The target was single-stranded DNA-binding protein from Pseudomonadota.

Target sequence: MAGVNKVTILGNLGSDPDIRAMPNGDLTATVSVATSRQWKDQTTGETKELVEWHRIAFFRRLAEIVEQYLHKGSKIYVEGYLRTRKWTDDNGIDRWTTEIIGEELQMLDSKPKDGHAANKSSKKSTTQQPEVDDDIPF

Starting minibinder: SDERYEEAAFIYVDAGFMYSILAKDEDAEEELKIYRKLEKYLLKVLSGKGTEEDFKKLQEYDTKLLRAFSRLMERKAKEAQ

Here is the predicted structure of the unmutated complex.
């Protein structure tokens, strides 16, 4: 009686990844990814937008890719699965925390940046892009 | 595979996320104390040296951190209204 537990997310990172190493040396990474849905309000004709934030965890090889290549604003495609933890709060109410575990990752930026060697001679400030307040944490 | 190791790895990632928020909050000292105790047991279990008792303590402090973090986030949400 196998089922399917699959999540697919395509969106942009809202902040730089949170990178941590476990005591055995295995790397972990957590990203916060924004997705949006747009439609027209039938009453006003205005475009409406609903933004959803997704926290995705990566382990080992995928976490290394996240550390090396991803940053705030990166566009990614992820396949993964849901994992749920049950806990009881101070009032005795059962709560469930559901998280997304990444299993596949694709970088969707129009041109990958391979400039791992950030040399001192590259002190040019980047052209300002108004990277506005998209810092919904988590 | 070791189900305890897998659970500890997921808890480690989740606790790290909570820590990144707590470390920036000047009012989160109590929550950080809970995190440090949880981290102690996480290190034992994830290094492969944790006992059954260590894992039970890990689960206990995981729940304590979730409770403390949840209360802090609820208070901040009310203050933002």
């Amino acid at each position: 009686m196998a089922g399917v537990n699959k999540v697919t997310i395509l969106g942009n990172l809202g902040s730089d990844p949170d990178i941590r190493a476990m005591p055995n040396g295995d790397l972990t990474a957590t990203v916060s990814v924004a997705t949006s849905r747009q439609w027209k309000d039938q009453t006003t004709g205005e475009t409406k937008e609903l933004v959803e934030w997704h926290r995705i965890a990566f382990f080992r090889r995928l976490a290394e890719i996240v550390e090396q290549y991803l940053h705030k604003g990166s566009k990614i495609y992820v396949e993964g699965y849901l994992r749920t933890r049950k806990w009881t709060d101070d009032n005795g109410i059962d709560r469930w925390t559901t998280e997304i575990i990444g299993e596949e990752l694709q970088m969707l930026d129009s041109k990958p940046k391979d400039g791992h060697a950030a040399n001192k001679s590259s002190k040019k400030s980047t052209t300002q892009q108004p990277e506005v307040d998209d810092d919904i944490p988590f | 595979s070791d189900e305890r190791y897998e659970e500890a790895a997921f808890i480690y990632v989740d606790a790290g996320f909570m820590y990144s928020i707590l470390a920036k909050d000047e009012d989160a000292e109590e929550e950080l104390k809970i995190y440090r105790k949880l981290e102690k047991y996480l290190l034992k279990v994830l290094s492969g040296k944790g006992t059954e008792e260590d894992f039970k303590k890990l689960q206990e402090y995981d729940t304590k951190l979730l409770r403390a973090f949840s209360r802090l986030m609820e208070r901040k949400a009310k203050e933002a209204q």

Every structure and outcome here was a computer model's prediction, and none was measured in a lab.

## Mutant 1

We began with Tyr12→Leu in the binder's first helix. The tyrosine lay against target Arg20, Ala21 and Met22 and hydrogen-bonded to the Ala21 backbone. Computed binding went down, so the starting design remained our reference, the best so far. Leucine lost Ala21, and binder Ala9 lost target Met22, suggesting a looser fit in this setting.

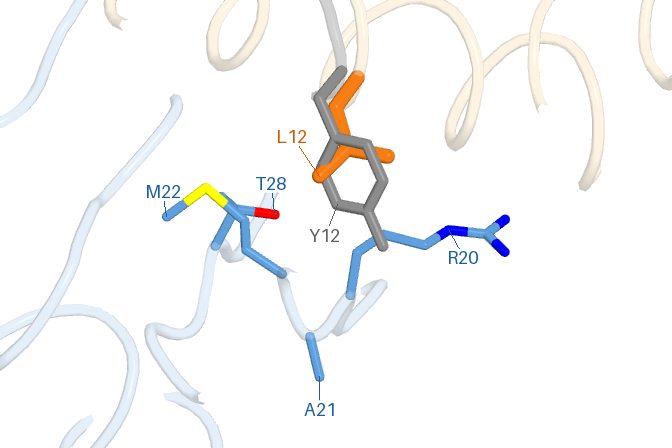
Tyr12→Leu, old side chain gray and new orange, with target Arg20, Ala21, Met22 and Thr28 in blue. Only one of the repeated predictions is pictured each time, with dashes for its possible hydrogen bonds; some don't hold up in repeat predictions, and the text doesn't count them.

## Mutant 2

Phe10→Met/Leu46→Lys/Arg67→Lys altered all three helices. Phe10 had touched target Phe59, Arg83 and Ile101; Leu46, target Met22 and Pro23; and Arg67, the target stretch from Trp87 to Asp90. The calculation strongly disfavored this mutant. It yielded no reliable arrangement of the complex, and no single mutation could be blamed.

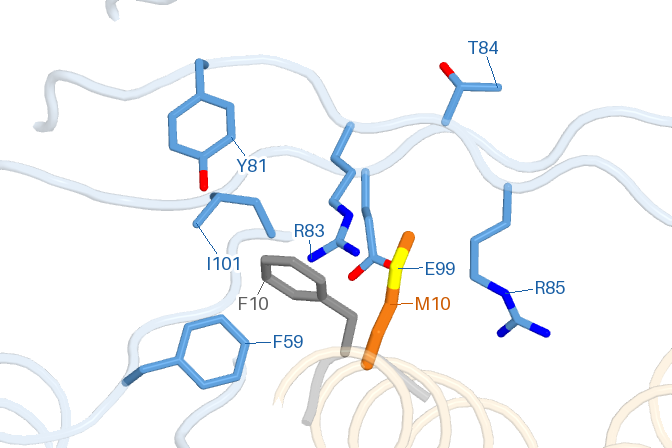
Phe10→Met near target Phe59, Arg83 and Ile101.

## Mutant 3

In helix 3, Asp62→Trp replaced a salt-bridge partner of target Arg85. This was predicted to impair binding. Tryptophan rested against Arg85 but could not pair with its charge, a loss that apparently outweighed a new bridge from binder Glu7 to target Arg83.

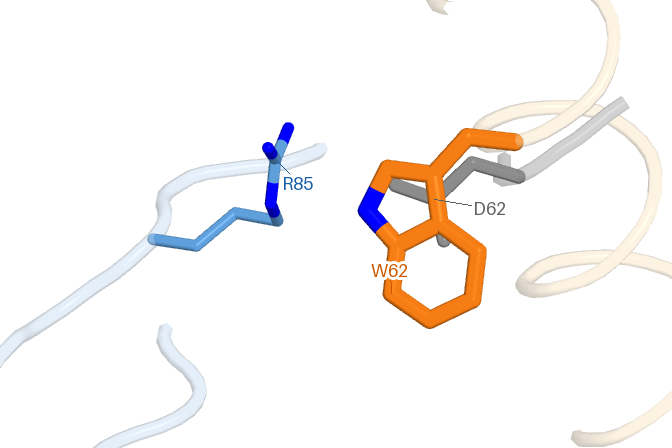
Asp62→Trp beside target Arg85.

## Mutant 4

Next came Tyr19→Glu in helix 1, where the tyrosine only grazed target Arg20. Computed binding went up, and this became the reference. Glutamate formed a salt bridge with Arg20, so complementary charge was the likely reason. Binder Phe17 and Ser47 also picked up target Thr30 and Pro23, respectively.

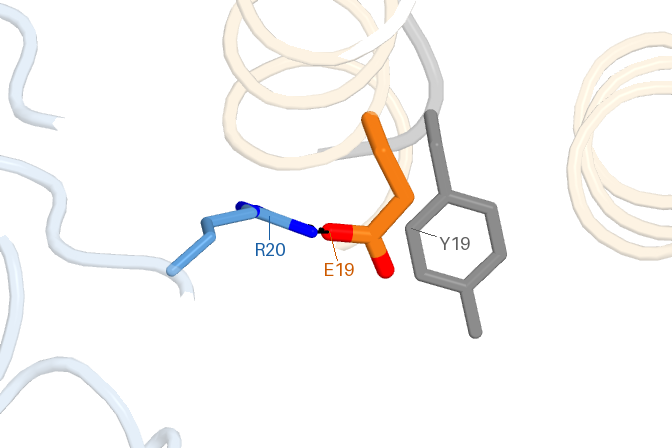
Tyr19→Glu beside target Arg20.

## Mutant 5

Asp14→Gln removed a helix 1 charge that paired with target Arg55 and Arg85 but sat near the target's negative Glu99. Predicted binding was essentially unchanged, and the reference stood. Glutamine hydrogen-bonded to Glu99, so turning repulsion into attraction may have offset the lost salt bridges.

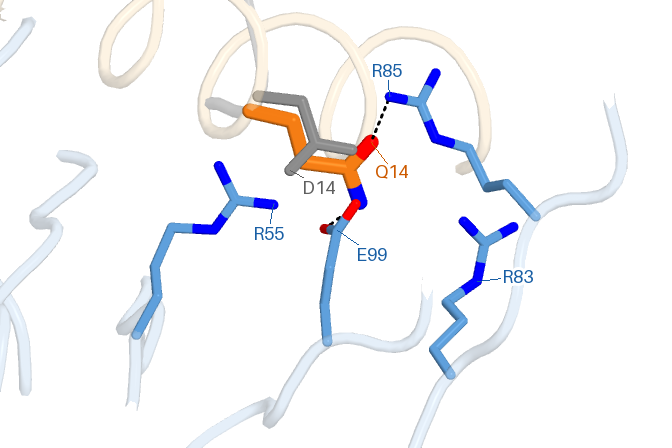
Asp14→Gln among target Arg55, Arg83, Arg85 and Glu99.

## Mutant 6

Early in helix 1, Tyr5→Phe changed a residue hydrogen-bonded to target Asn24. The calculation had no clear preference, so tyrosine stayed. Phenylalanine merely brushed target Asn24 and Arg60, implying that the hydrogen bond had contributed little.

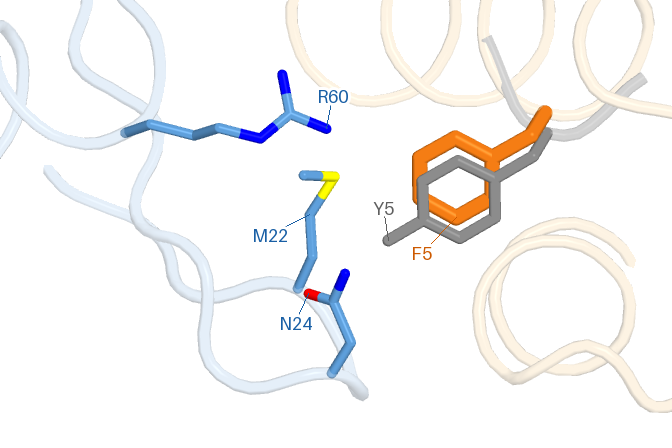
Tyr5→Phe near target Met22, Asn24 and Arg60.

## Mutant 7

Tyr12→Leu/Glu19→Tyr/Thr63→Asn followed. Tyr12 had covered target Arg20 through Met22 and Thr28, Glu19 had paired with Arg20, and Thr63 in helix 3 had scarcely reached target Thr88. The mutant was a far poorer predicted binder. The model could not place it with confidence, leaving the removal of the Glu19 charge as just one plausible contributor.

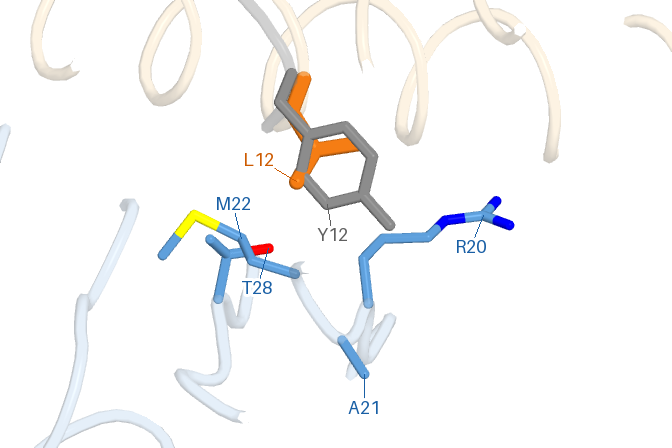
Tyr12→Leu with target Arg20, Ala21, Met22 and Thr28.

## Mutant 8

Lys24→Arg/Leu43→Met/Arg71→Phe made one change per helix. Lys24 had no lasting partner, Leu43 leaned on target Pro23, and Arg71 formed a salt bridge with target Asp90. Together, the mutations were predicted to destabilize the complex. Met43 kept Pro23, while neither Arg24 nor Phe71 engaged the target steadily. The missing bridge was the likeliest cause, though it was not tested separately.

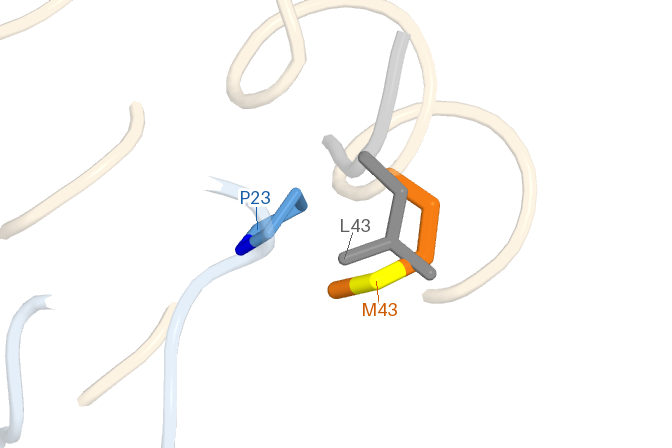
Leu43→Met beside target Pro23.

## Mutant 9

Phe10→Tyr/Tyr12→Leu/Asp14→Glu changed the helix 1 residues facing, respectively, the target's Phe59 patch, its Arg20 to Met22 stretch, and its Arg55 and Arg85. Computed binding fell. Tyr10 added a hydrogen bond to target Tyr81, but Leu12 retained only Arg20, and Glu14 only Arg85. Reduced packing at position 12 may have contributed, as in the first mutant.

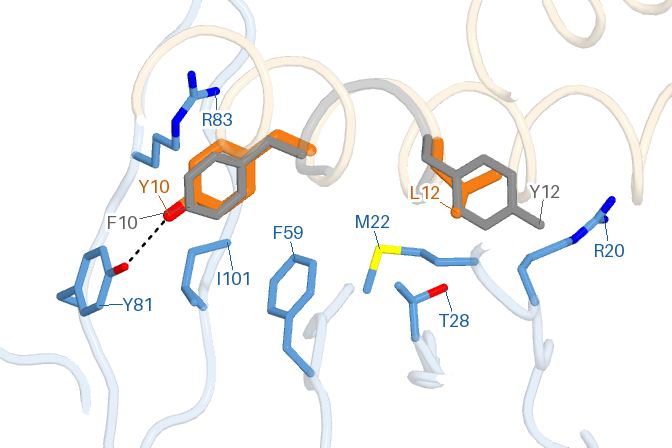
Phe10→Tyr/Tyr12→Leu with target Arg20, Met22, Phe59 and Tyr81.

## Mutant 10

Lys24→His changed a helix 1 residue with no persistent target contact. Computed binding held about level, and lysine was retained. Histidine found no steady partner either, which probably explained the indifference.

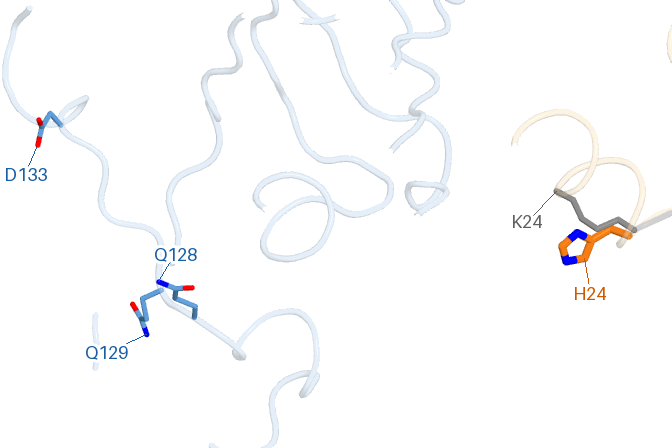
Lys24→His with target Gln128, Gln129 and Asp133.

## Mutant 11

Ser20→Lys/Leu46→Thr/Asp62→Glu again spanned the helices. Ser20 had skimmed target Asp18 and Arg20, Leu46 had rested on target Met22 and Pro23, and Asp62 had paired with target Arg85. The calculation disfavored the combination. Lys20 gained a salt bridge to Asp18 and Glu62 preserved the one to Arg85, but Thr46 shifted to target Asn24. Perhaps the lost hydrophobic packing cost more than the new charge pair supplied.

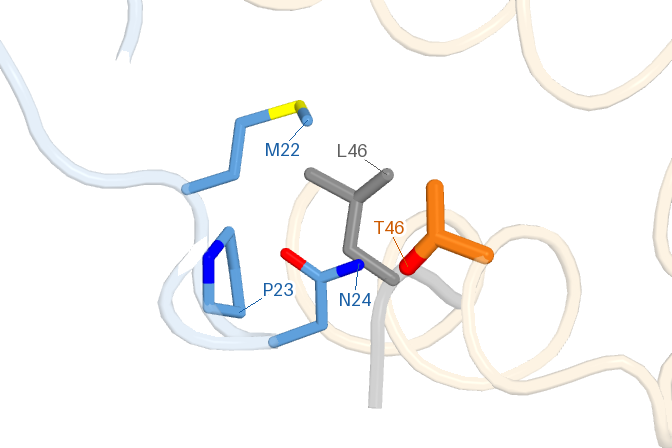
Leu46→Thr near target Met22, Pro23 and Asn24.

## Mutant 12

Tyr12→Leu/Glu19→Tyr/Leu43→Asp replaced the ring lying over target Arg20 to Met22, the acid paired with Arg20, and the leucine against target Pro23. Computed binding dropped sharply. Leu12 held only Met22, Tyr19 met Arg20 without a salt bridge, and Asp43 hardly reached Pro23. Losses of packing and charge pairing probably added up.

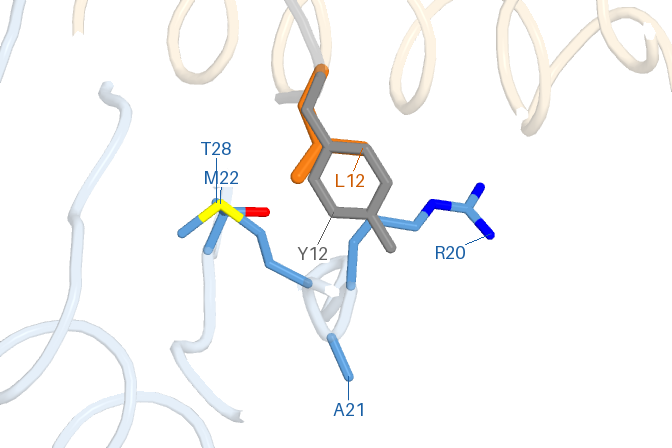
Tyr12→Leu alongside target Arg20, Ala21, Met22 and Thr28.

## Mutant 13

Phe17→Trp enlarged a helix 1 ring that touched target Thr30, Arg55 and Phe138. The mutation was predicted to stabilize the complex and joined Glu19 in the reference. Tryptophan kept Thr30 and Arg55 and exchanged Phe138 for target Ser32. Its broader ring may have covered this strand surface more fully.

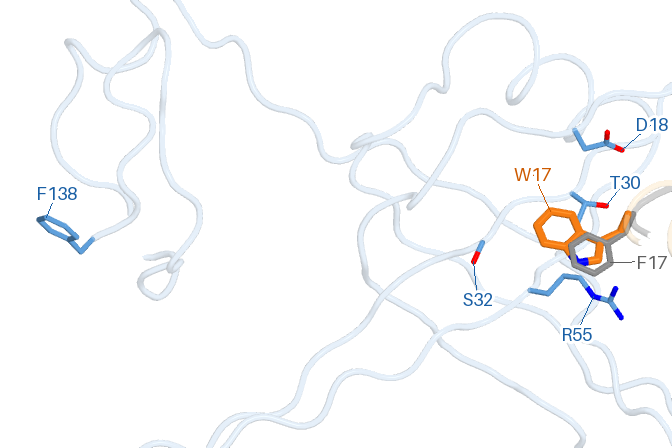
Phe17→Trp among target Asp18, Thr30, Ser32, Arg55 and Phe138.

## Mutant 14

Phe10→Tyr, now alone, added a hydroxyl to the ring against target Phe59, Arg83 and Ile101. It made little difference to predicted binding and was not carried forward. The packing survived and a hydrogen bond to target Tyr81 appeared, perhaps only repaying the cost of taking the hydroxyl out of water.

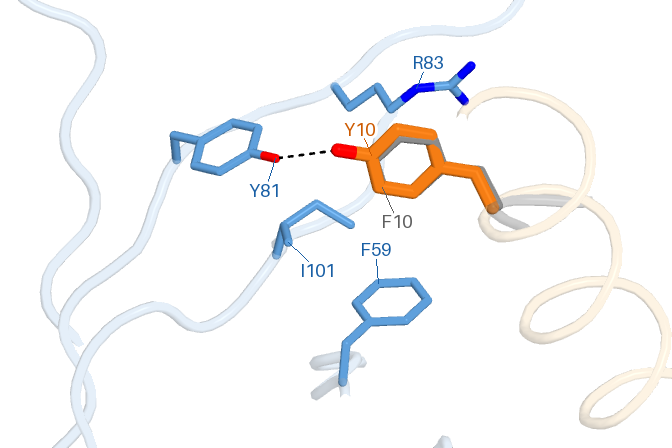
Phe10→Tyr with target Phe59, Tyr81, Arg83 and Ile101.

## Mutant 15

Tyr12→Arg revisited the ring spanning target Arg20, Ala21 and Met22. This gave a poorer predicted binder. Arginine preserved the hydrogen bond to the Ala21 backbone, so that bond was evidently not sufficient. Less packing on Ala21, or a positive charge beside Arg20, could have been responsible.

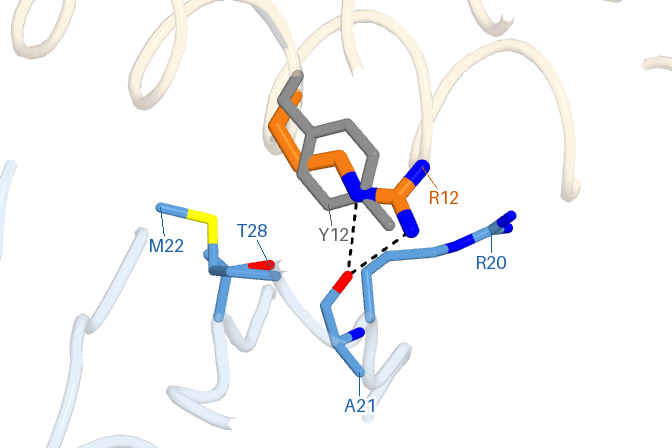
Tyr12→Arg near target Arg20, Ala21, Met22 and Thr28.

## Mutant 16

Tyr12→Leu/Val13→Ala/Leu66→Met involved helices 1 and 3. Tyr12 had lain along target Arg20 to Met22, Val13 against target Thr28, Ala57 and Phe59, and Leu66 against target Trp87. The calculation favored this mutant, making it the reference.

Leu12 now touched Arg20 and Thr28, the Ala13 backbone hydrogen-bonded to target Thr30, and Met66 reached target Arg85 as well as Trp87. Binder Ala9 regained Met22. Every earlier mutant containing Leu12 had been disfavored, so context apparently mattered. The smaller alanine may have let the helix settle closer, but no mutant isolated its effect.

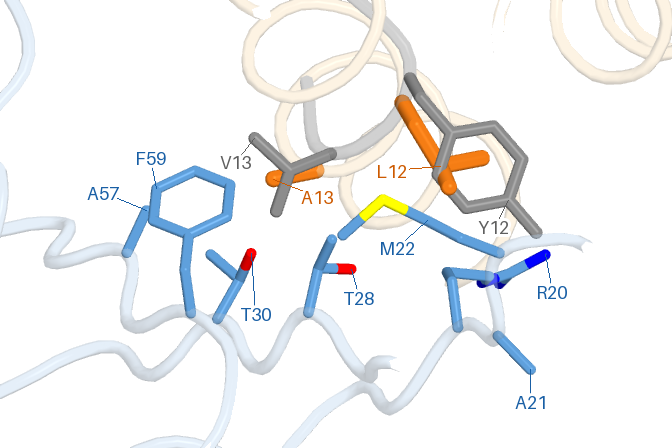
Tyr12→Leu/Val13→Ala with target Arg20, Met22, Thr28, Thr30 and Phe59.

## What the predictions favored

The best design carried Tyr12→Leu/Val13→Ala/Phe17→Trp/Tyr19→Glu/Leu66→Met. It was a far better predicted binder than the starting design, with a confidently modelled interface.

Final sequence: SDERYEEAAFILADAGWMESILAKDEDAEEELKIYRKLEKYLLKVLSGKGTEEDFKKLQEYDTKLMRAFSRLMERKAKEAQ

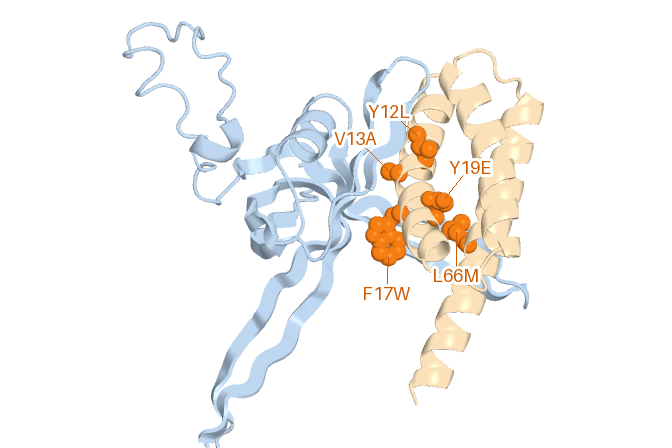
The final complex, with the target pale blue, the binder pale orange and the mutated side chains as orange spheres.

The predictions favored a first helix laid along the target's strands, with an aromatic ring at binder position 10 against target Phe59, tryptophan at 17 over target Thr30 and Arg55, and an acid at 19 facing target Arg20. At position 12, tyrosine beat both single replacements, and leucine was favored only alongside Ala13 and Met66 in a design carrying Trp17.

On evidence mostly from combined mutations, the calculation also preferred leucines at binder positions 43 and 46 against the target's Met22 and Pro23 patch, and binder Asp62 and Arg71 paired with target Arg85 and Asp90. Binder Met66 and Arg67 covered target Trp87. Binder positions 5, 14 and 24 tolerated the single mutations tried.

The changes to avoid appeared to be polar or charged residues facing target Pro23, and the loss of charge pairs at binder positions 19, 62 and 71. An extra hydrogen bond alone did not ensure better predicted binding.